# Reshaping a nanobody against a DUF3592 domain-containing protein

The starting design is a nanobody modelled against a DUF3592 domain-containing protein from Xanthomonadaceae. Every structure and binding outcome here is a prediction, with no experimental affinity data behind it.

Target sequence: MIFLGKPTRAKNALFAALCFLLSGMMFYSWAMFEGIPARTELRPASGRVTWVQDGKYGIKFALDGVPKSFDYASKGNAMGLVHDALSRPDRPVVTVLYDPSNPGGPIYSKDIYYGVFELSIAGKPFRSHVEIAEAWQTDENLAVWLGSFFVLGGIYLAWAAFHNRGAT

Starting nanobody: QVQLQESGGGLVQPGGSLRLSCAASGSVSSKNVMGWYRQTPGNQRELVATITSGGSIDYADSLKGRFTISRENAENTVYLQMNSLKPEDTAIYYCKYVKYIGPHNNIPYWGQGTQVTVSS

Modelled complex:
């Protein structure tokens, strides 16, 4: 950009407005975040893993003898550990706490994926409710940092649009 | 926005029965989940029962067999039949409506709560 000539006043003003819009959306997302469901609002399910599928936003899986499918959301930095644990060739018994009030899946499909908010493997805690709550909160806190970055970028671009008025 | 109207709470003797109802109105969706949760002072809200628009039901294990959830989809109304009530069932019962918009867009709505008191 620097070596391609000067940005126009209109271009800088447009990008400033976009930055402020994106910042507003990110702060709104953070302000509206209420956390994960309390453990008392969740139900248990147990079984051996029948299949595991990585997705863009989480790990989908099912348990033997359980007529529900589950989704471990990709929050924080534990997704690789969870994938490896669910994919173990010895197929340990997995116990999850899931939210029955928030079934996901395609609008036109009966495929329903329930969010998982605690995970135990072979009777041992693997991802606690607190750890998952912290992972979700950490990812929402990133919205504050990104929103602040876009505020600063928007201020700079608005200043540049105002300052460049003499160059046009 | 969804508005929830709860009714059917009150005072009952141990061993008695109550039927709670909750009607959802406003910008409702065809794919949704309705349910009942309860809370006592100083404790976290706990699941009682849920029912999806497709008829799939979940109960808290400790309440299975005494409580029955059902719904009338044409009126977006959910019912909780509570039988064999015990003093431990005394709580504020909240209706929940979860509006399903898309794979990552569920919007929860909560009722104001209705008091259920089981007294000796």
């Amino acid at each position: 950009m620097i070596f391609l000539g000067k940005p126009t006043r209109a271009k800088n003003a447009l990008f400033a407005a976009l930055c402020f819009l994106l910042s507003g959306m990110m702060f709104y997302s953070w302000a509206m975040f209420e956390g994960i469901p309390a453990r008392t609002e969740l139900r248990p399910a147990s079984g051996r893993v029948t299949w595991v599928q990585d997705g863009k936003y989480g790990i989908k899986f099912a348990l033997d003898g359980v007529p529900k499918s589950f989704d471990y959301a990709s929050k924080g930095n534990a997704m690789g550990l969870v994938h490896d644990a669910l994919s173990r060739p010895d197929r340990p018994v997995v116990t999850v706490l899931y939210d029955p009030s928030n079934p996901g899946g395609p609008i036109y499909s009966k495929d329903i994926y329930y969010g998982v908010f605690e995970l135990s493997i072979a009777g041992k805690p693997f991802r606690s409710h607190v750890e998952i709550a912290e992972a979700w909160q950490t990812d929402e806190n990133l919205a504050v940092w990104l929103g602040s970055f876009f505020v600063l970028g928007g201020i700079y671009l608005a200043w540049a649009a105002f300052h460049n008025r003499g160059a046009t | 926005q969804v508005q929830l109207q709860e009714s059917g709470g009150g005072l009952v003797q141990p061993g008695g029965s109550l039927r709670l109802s909750c009607a959802a109105s406003g910008s409702v969706s065809s794919k949704n989940v309705m349910g009942w949760y309860r809370q006592t002072p100083g404790n976290q809200r706990e699941l009682v029962a849920t029912i999806t628009s497709g008829g799939s039901i979940d109960y808290a294990d400790s309440l299975k067999g005494r409580f029955t959830i059902s719904r009338e989809n044409a009126e977006n109304t959910v019912y909780l039949q509570m039988n064999s009530l015990k003093p431990e069932d005394t709580a504020i019962y909240y209706c929940k409506y979860v509006k399903y918009i898309g794979p990552h867009n569920n919007i929860p709505y909560w009722g104001q709560g209705t008091q259920v008191t089981v007294s000796s």

Numbering is sequential along each chain, with no antibody scheme. The binder's framework lies against target T40, E41 and R43, while its CDR2 residue D58 forms salt bridges with target R43 and K68. CDR1 and CDR3 meet the target loop from S101 to I107, and binder H104 touches target Y57.

Each step applies its replacements to the best design so far and is compared with it.

## Y59L/H104R

What do leucine in CDR2 and arginine in CDR3 bring? The pair is computed to be favorable and is kept. Binder R104 still rests on target Y57 and adds a salt bridge to D71, plausibly outweighing the loss of binder position 59's backbone hydrogen bond to target R43.

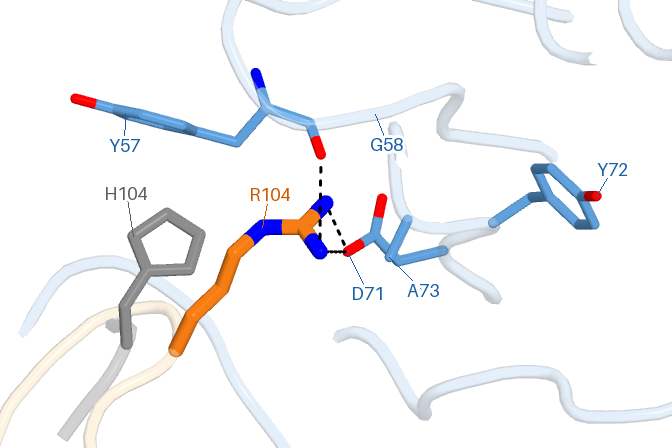
H104R near target Y57 and D71, with the old side chain gray, the new one orange and target residues blue. In every panel, a dashed line is a polar contact in that particular model; the text counts only contacts that most of the models share.

## D58L/Y100A

How does the binder take two nonpolar replacements? They are predicted to destabilize the complex severely and are dropped. No reliable pose emerges. Leucine cannot reproduce binder D58's salt bridges or its hydrogen bond to target Y98. Alanine also lacks the ring and hydroxyl with which binder Y100 reached target I107 and G105, so either could be responsible.

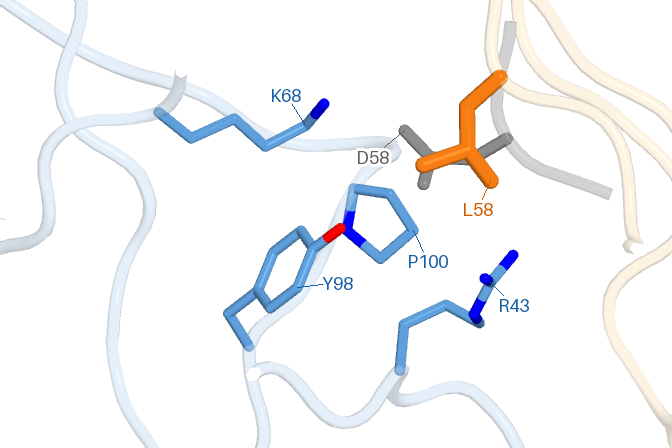
D58L beside target R43, K68, Y98 and P100.

## L59D/K96R

What if CDR2 gains an acid and a CDR3 lysine becomes arginine? This is computed to be strongly unfavorable and is discarded. The binder finds no dependable placement. Its L59 only grazed target R43, whereas its K96 hydrogen-bonded to target S101, where arginine's broader tip may fit poorly.

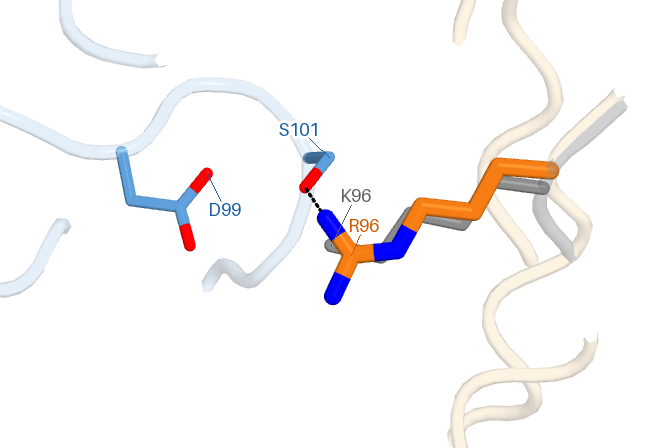
K96R beside target D99 and S101.

## T50S/N106S

And serine at these CDR2 and CDR3 positions? A large destabilization of the complex is predicted, so neither stays. The pose becomes uncertain. Binder T50 lay against target S101, and binder N106 hydrogen-bonded to target N102 and the P103 backbone. Smaller side chains may fall short of these partners.

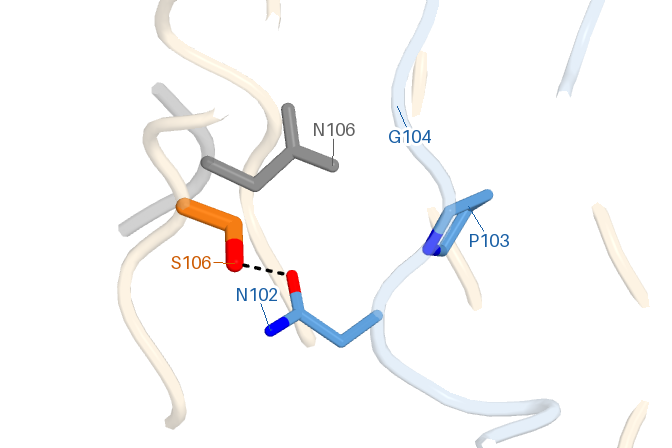
N106S near target N102, P103 and G104.

## Y100L/R104H

What happens when histidine returns to CDR3 alongside a leucine? The combination is computed to be unfavorable and is set aside. Binder L100 trades tyrosine's hydrogen bond to target G105 for contact with P103 and I112. Binder H104 reaches target A73 and W136 but only hydrogen-bonds to D71. Losing that salt bridge may contribute, though other contacts shift too.

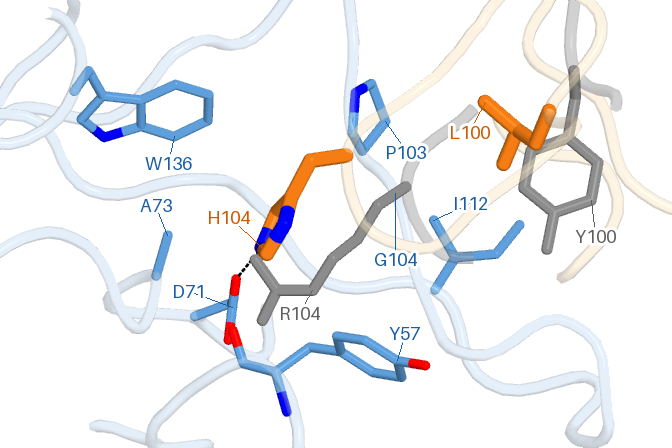
R104H and Y100L among target Y57, D71, P103, I112 and W136.

## D58G/N106Q

How do glycine in CDR2 and glutamine in CDR3 fare? They are predicted to destabilize the complex greatly and are rejected. No trustworthy pose remains. Glycine removes the binder's carboxylate between target R43 and K68, while glutamine may misplace the amide that met target N102 and P103.

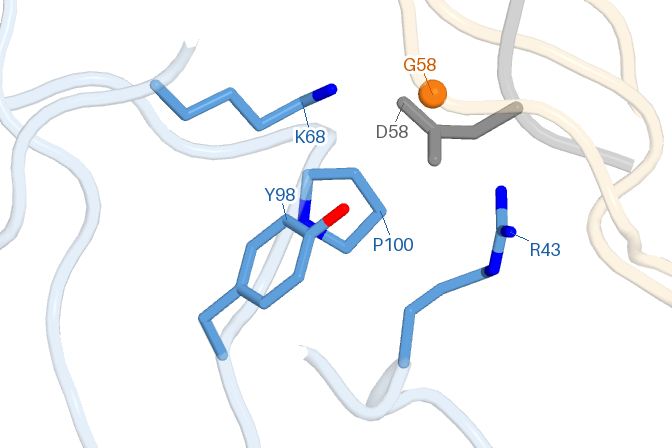
D58G beside target R43, K68 and Y98.

## T52L/Y100F/P103I

What comes of three hydrophobic replacements in CDR2 and CDR3? The computed outcome is essentially unchanged, and the best design so far stands. Binder F100 loses the hydrogen bond to target G105 but lies against P103 and G104. Binder I103 contacts target G105, while binder L52 remains peripheral. Tyrosine's hydroxyl seems dispensable in this combination.

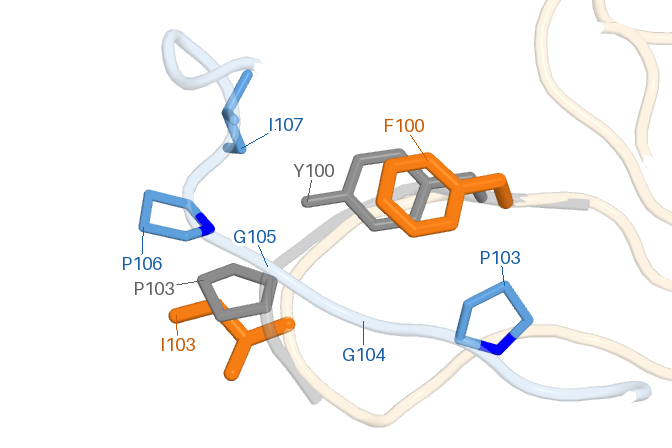
Y100F and P103I along the target loop from P103 to I107.

## T50F/N106D

What about a ring in CDR2 and an acid in CDR3? The result is computed to be highly unfavorable, and both are abandoned. The model cannot place the binder reliably. Phenylalanine may crowd target S101, and aspartate cannot donate a hydrogen bond to the target's P103 backbone. Every replacement of binder N106 has fared badly, though always with a second change.

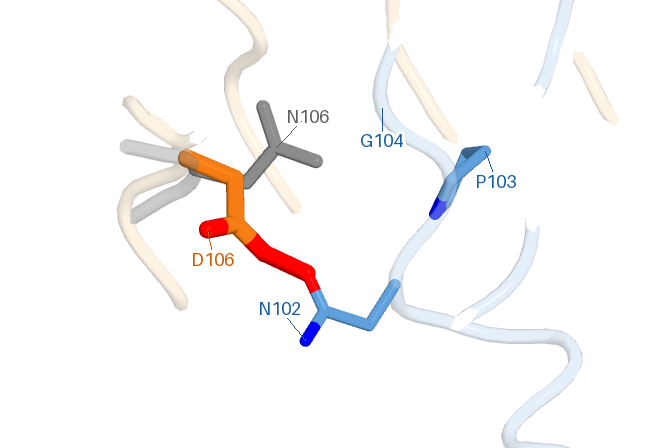
N106D near target N102, P103 and G104.

## V33L/Y100I/N105R

Where does a CDR1 leucine lead, joined by isoleucine and arginine in CDR3? The trio is predicted to stabilize the complex and carries forward. Binder I100 nestles against target P103, G104 and I112, binder L33 keeps contact with target P103, and binder R105 has no steady partner. Binder K31 gains hydrogen bonds to the target's G105 and P106 backbone, as framework contacts with target T40 and E41 fade.

A closer fit to the loop may explain the gain. However, Y100L made similar contacts in an unfavorable step, so isoleucine alone cannot be credited.

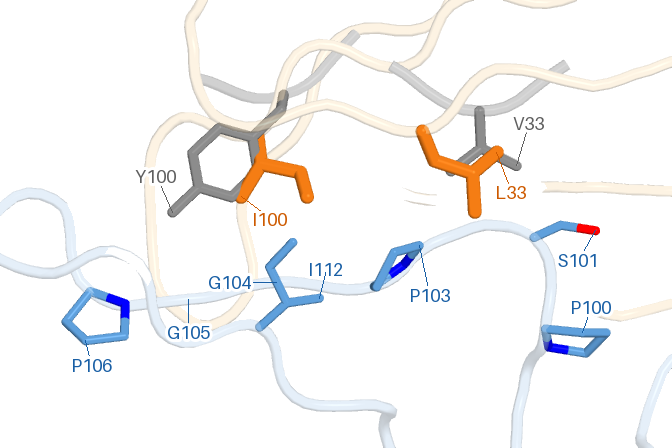
Y100I and V33L near target S101, P103, G104 and I112.

## G54D/I101L

Does an aspartate in CDR2, with a leucine in CDR3, matter? The predicted effect is about neutral, so neither is adopted. Binder D54 leans on target I112 more than glycine did, but gains no charged partner. Binder L101 merely brushes target I107, as isoleucine did.

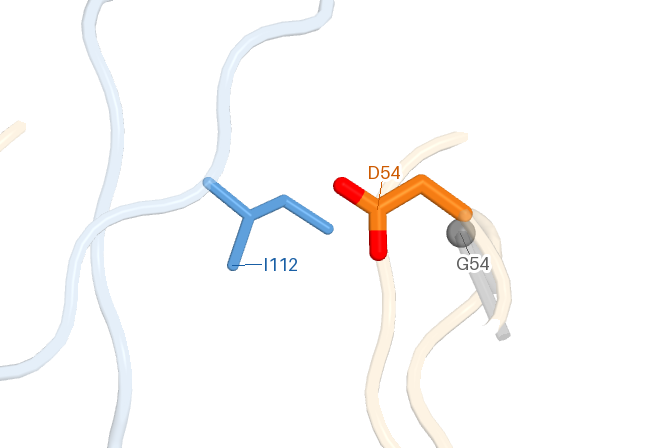
G54D beside target I112.

## T52S/L59W

What if one CDR2 side chain shrinks and another grows? This is predicted to destabilize the complex and is left behind. Binder S52 largely loses threonine's contact with target I112, and binder S56 loses its hydrogen bond to target Y114, which may explain the decline. Binder W59 only preserves the backbone hydrogen bond to target R43 that leucine has by now regained.

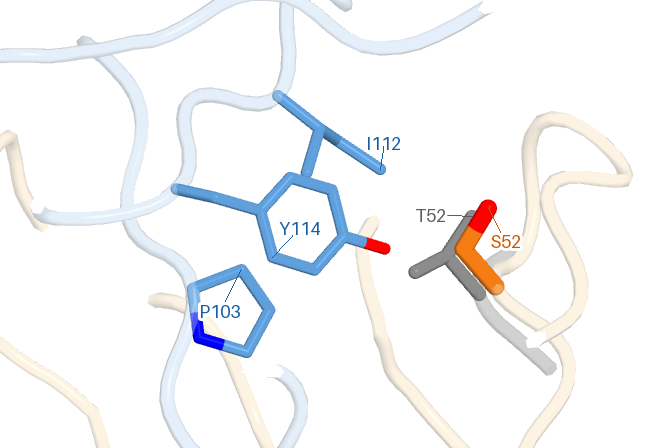
T52S near target P103, I112 and Y114.

## G102M/P108K

How does CDR3 respond to exchanging a glycine and a proline? The change is computed to be favorable and is retained. Binder K108 forms a salt bridge with target E34, where proline had no steady contact. Binder M102 gives up glycine's backbone hydrogen bond to target G105, while binder T50 and S56 gain hydrogen bonds to the target's P100 and P67 backbone. The charge pair is a plausible contributor, though untested alone.

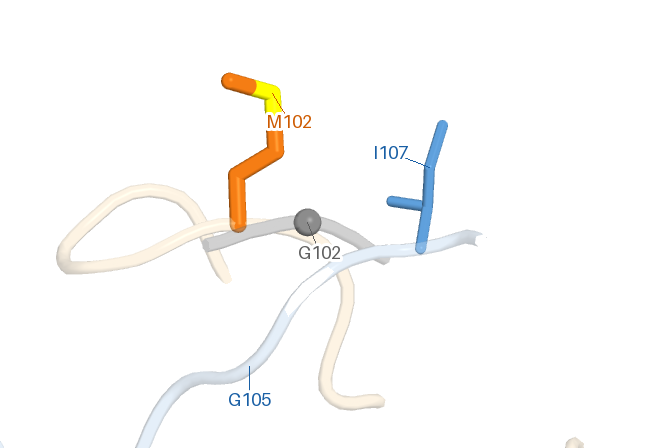
G102M near target G105 and I107, with the old binder laid onto the new pose.

## L59Y/I101V/R104S

What follows from restoring the CDR2 tyrosine and shortening two CDR3 residues? The set is computed to be unfavorable and is not kept. Binder R104 has by now moved to a site formed by target F33, P37, F117 and W136, with a salt bridge to D99. Serine makes no steady contact there, and neighboring binder R105 loses target S29 and M32. Contacts at binder positions 59 and 101 hardly change, pointing to the missing arginine.

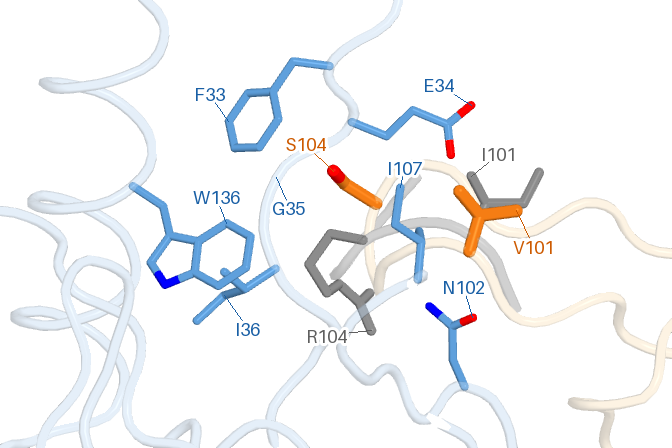
R104S and I101V near target F33, E34, I107 and W136.

## K31Y/P103K/R104M

What do tyrosine in CDR1 and lysine and methionine in CDR3 do? Together they are predicted to destabilize the complex sharply, and all are discarded. Binder Y31 loses lysine's hydrogen bonds to the target backbone at G105, P106 and S109. Binder M104 keeps much of the nonpolar contact but loses the salt bridge to target D99. Binder K103 pairs with target D71, yet approaches the like charge of K60. Any of these could contribute.

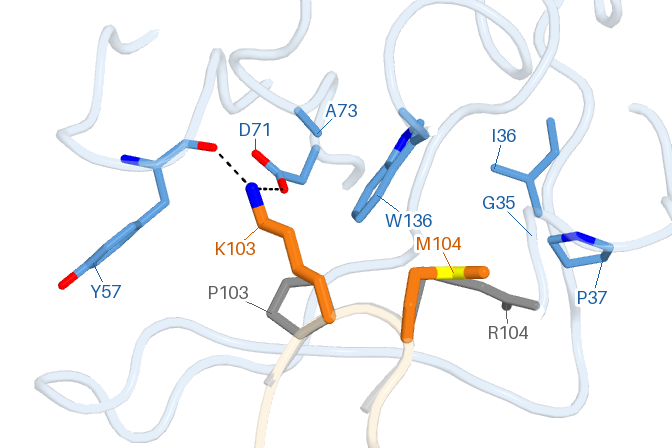
R104M and P103K among target P37, Y57, D71 and W136.

## S56G/R104F

How does glycine in CDR2 combine with phenylalanine in CDR3? The pair is computed to be very unfavorable and is dropped. Binder F104 fills the hydrophobic site but forfeits arginine's polar bonds to target E34, G35 and D99. Binder G56 loses target P67 and Y114, and binder R105 loses contacts too. Nonpolar contact alone appears unable to compensate.

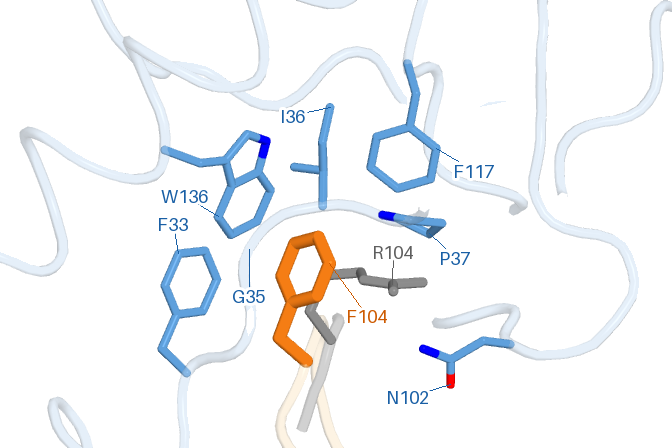
R104F among target F33, I36, P37, F117 and W136.

## S56A/R104S

And with alanine and serine at those same positions? Destabilization of the complex is predicted, so the best design so far stands. Binder A56 keeps contact with target Y114 but cannot make serine's hydrogen bond to P67. Binder S104 only skims target W136. The milder decline than with S56G/R104F might reflect the retained Y114 contact, but both positions differ.

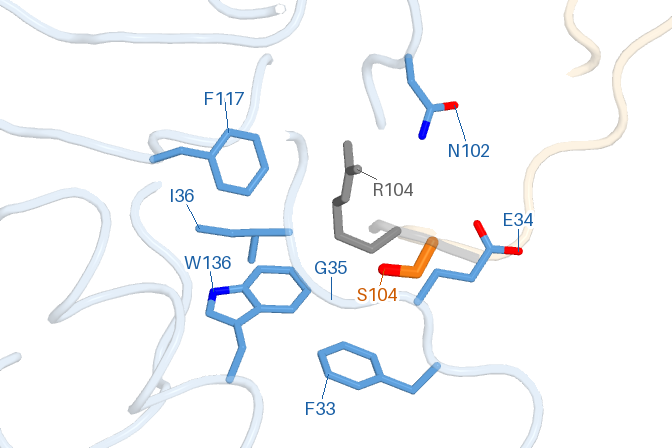
R104S near target F33, E34, F117 and W136.

## What this target wants

The overall best design carries V33L/Y59L/Y100I/G102M/H104R/N105R/P108K. It is computed to be far more favorable than the start, and its interface is modelled with confidence.

Final nanobody: QVQLQESGGGLVQPGGSLRLSCAASGSVSSKNLMGWYRQTPGNQRELVATITSGGSIDLADSLKGRFTISRENAENTVYLQMNSLKPEDTAIYYCKYVKIIMPRRNIKYWGQGTQVTVSS

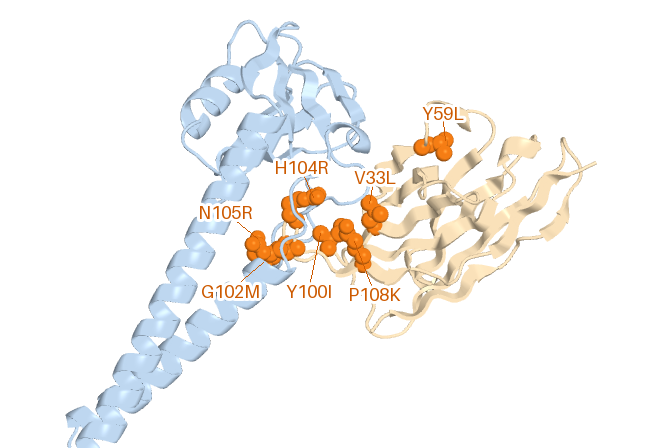
The final complex, with the target pale blue, the binder pale orange and side chains that differ from the start as orange spheres.

The predictions favor a positively charged CDR3. Arginine suits binder position 104, where its long side chain lies among hydrophobic residues and its charge meets target D99. Binder R105 and K108 pair with target E140 and E34.

Along the target loop, the predictions favor nonpolar L33 and I100 on the binder against target P103, with binder K31 and N106 donating hydrogen bonds to the loop's backbone. In CDR2 they favor acidic D58 between target R43 and K68, small hydroxyl-bearing T50 and S56 for backbone hydrogen bonds, and T52 against target I112.

They argue against removing the charge at binder positions 31, 58 or 104, shrinking T52 or S56, and disturbing T50, K96 or N106. Because replacements always came in groups, each of these preferences remains an inference.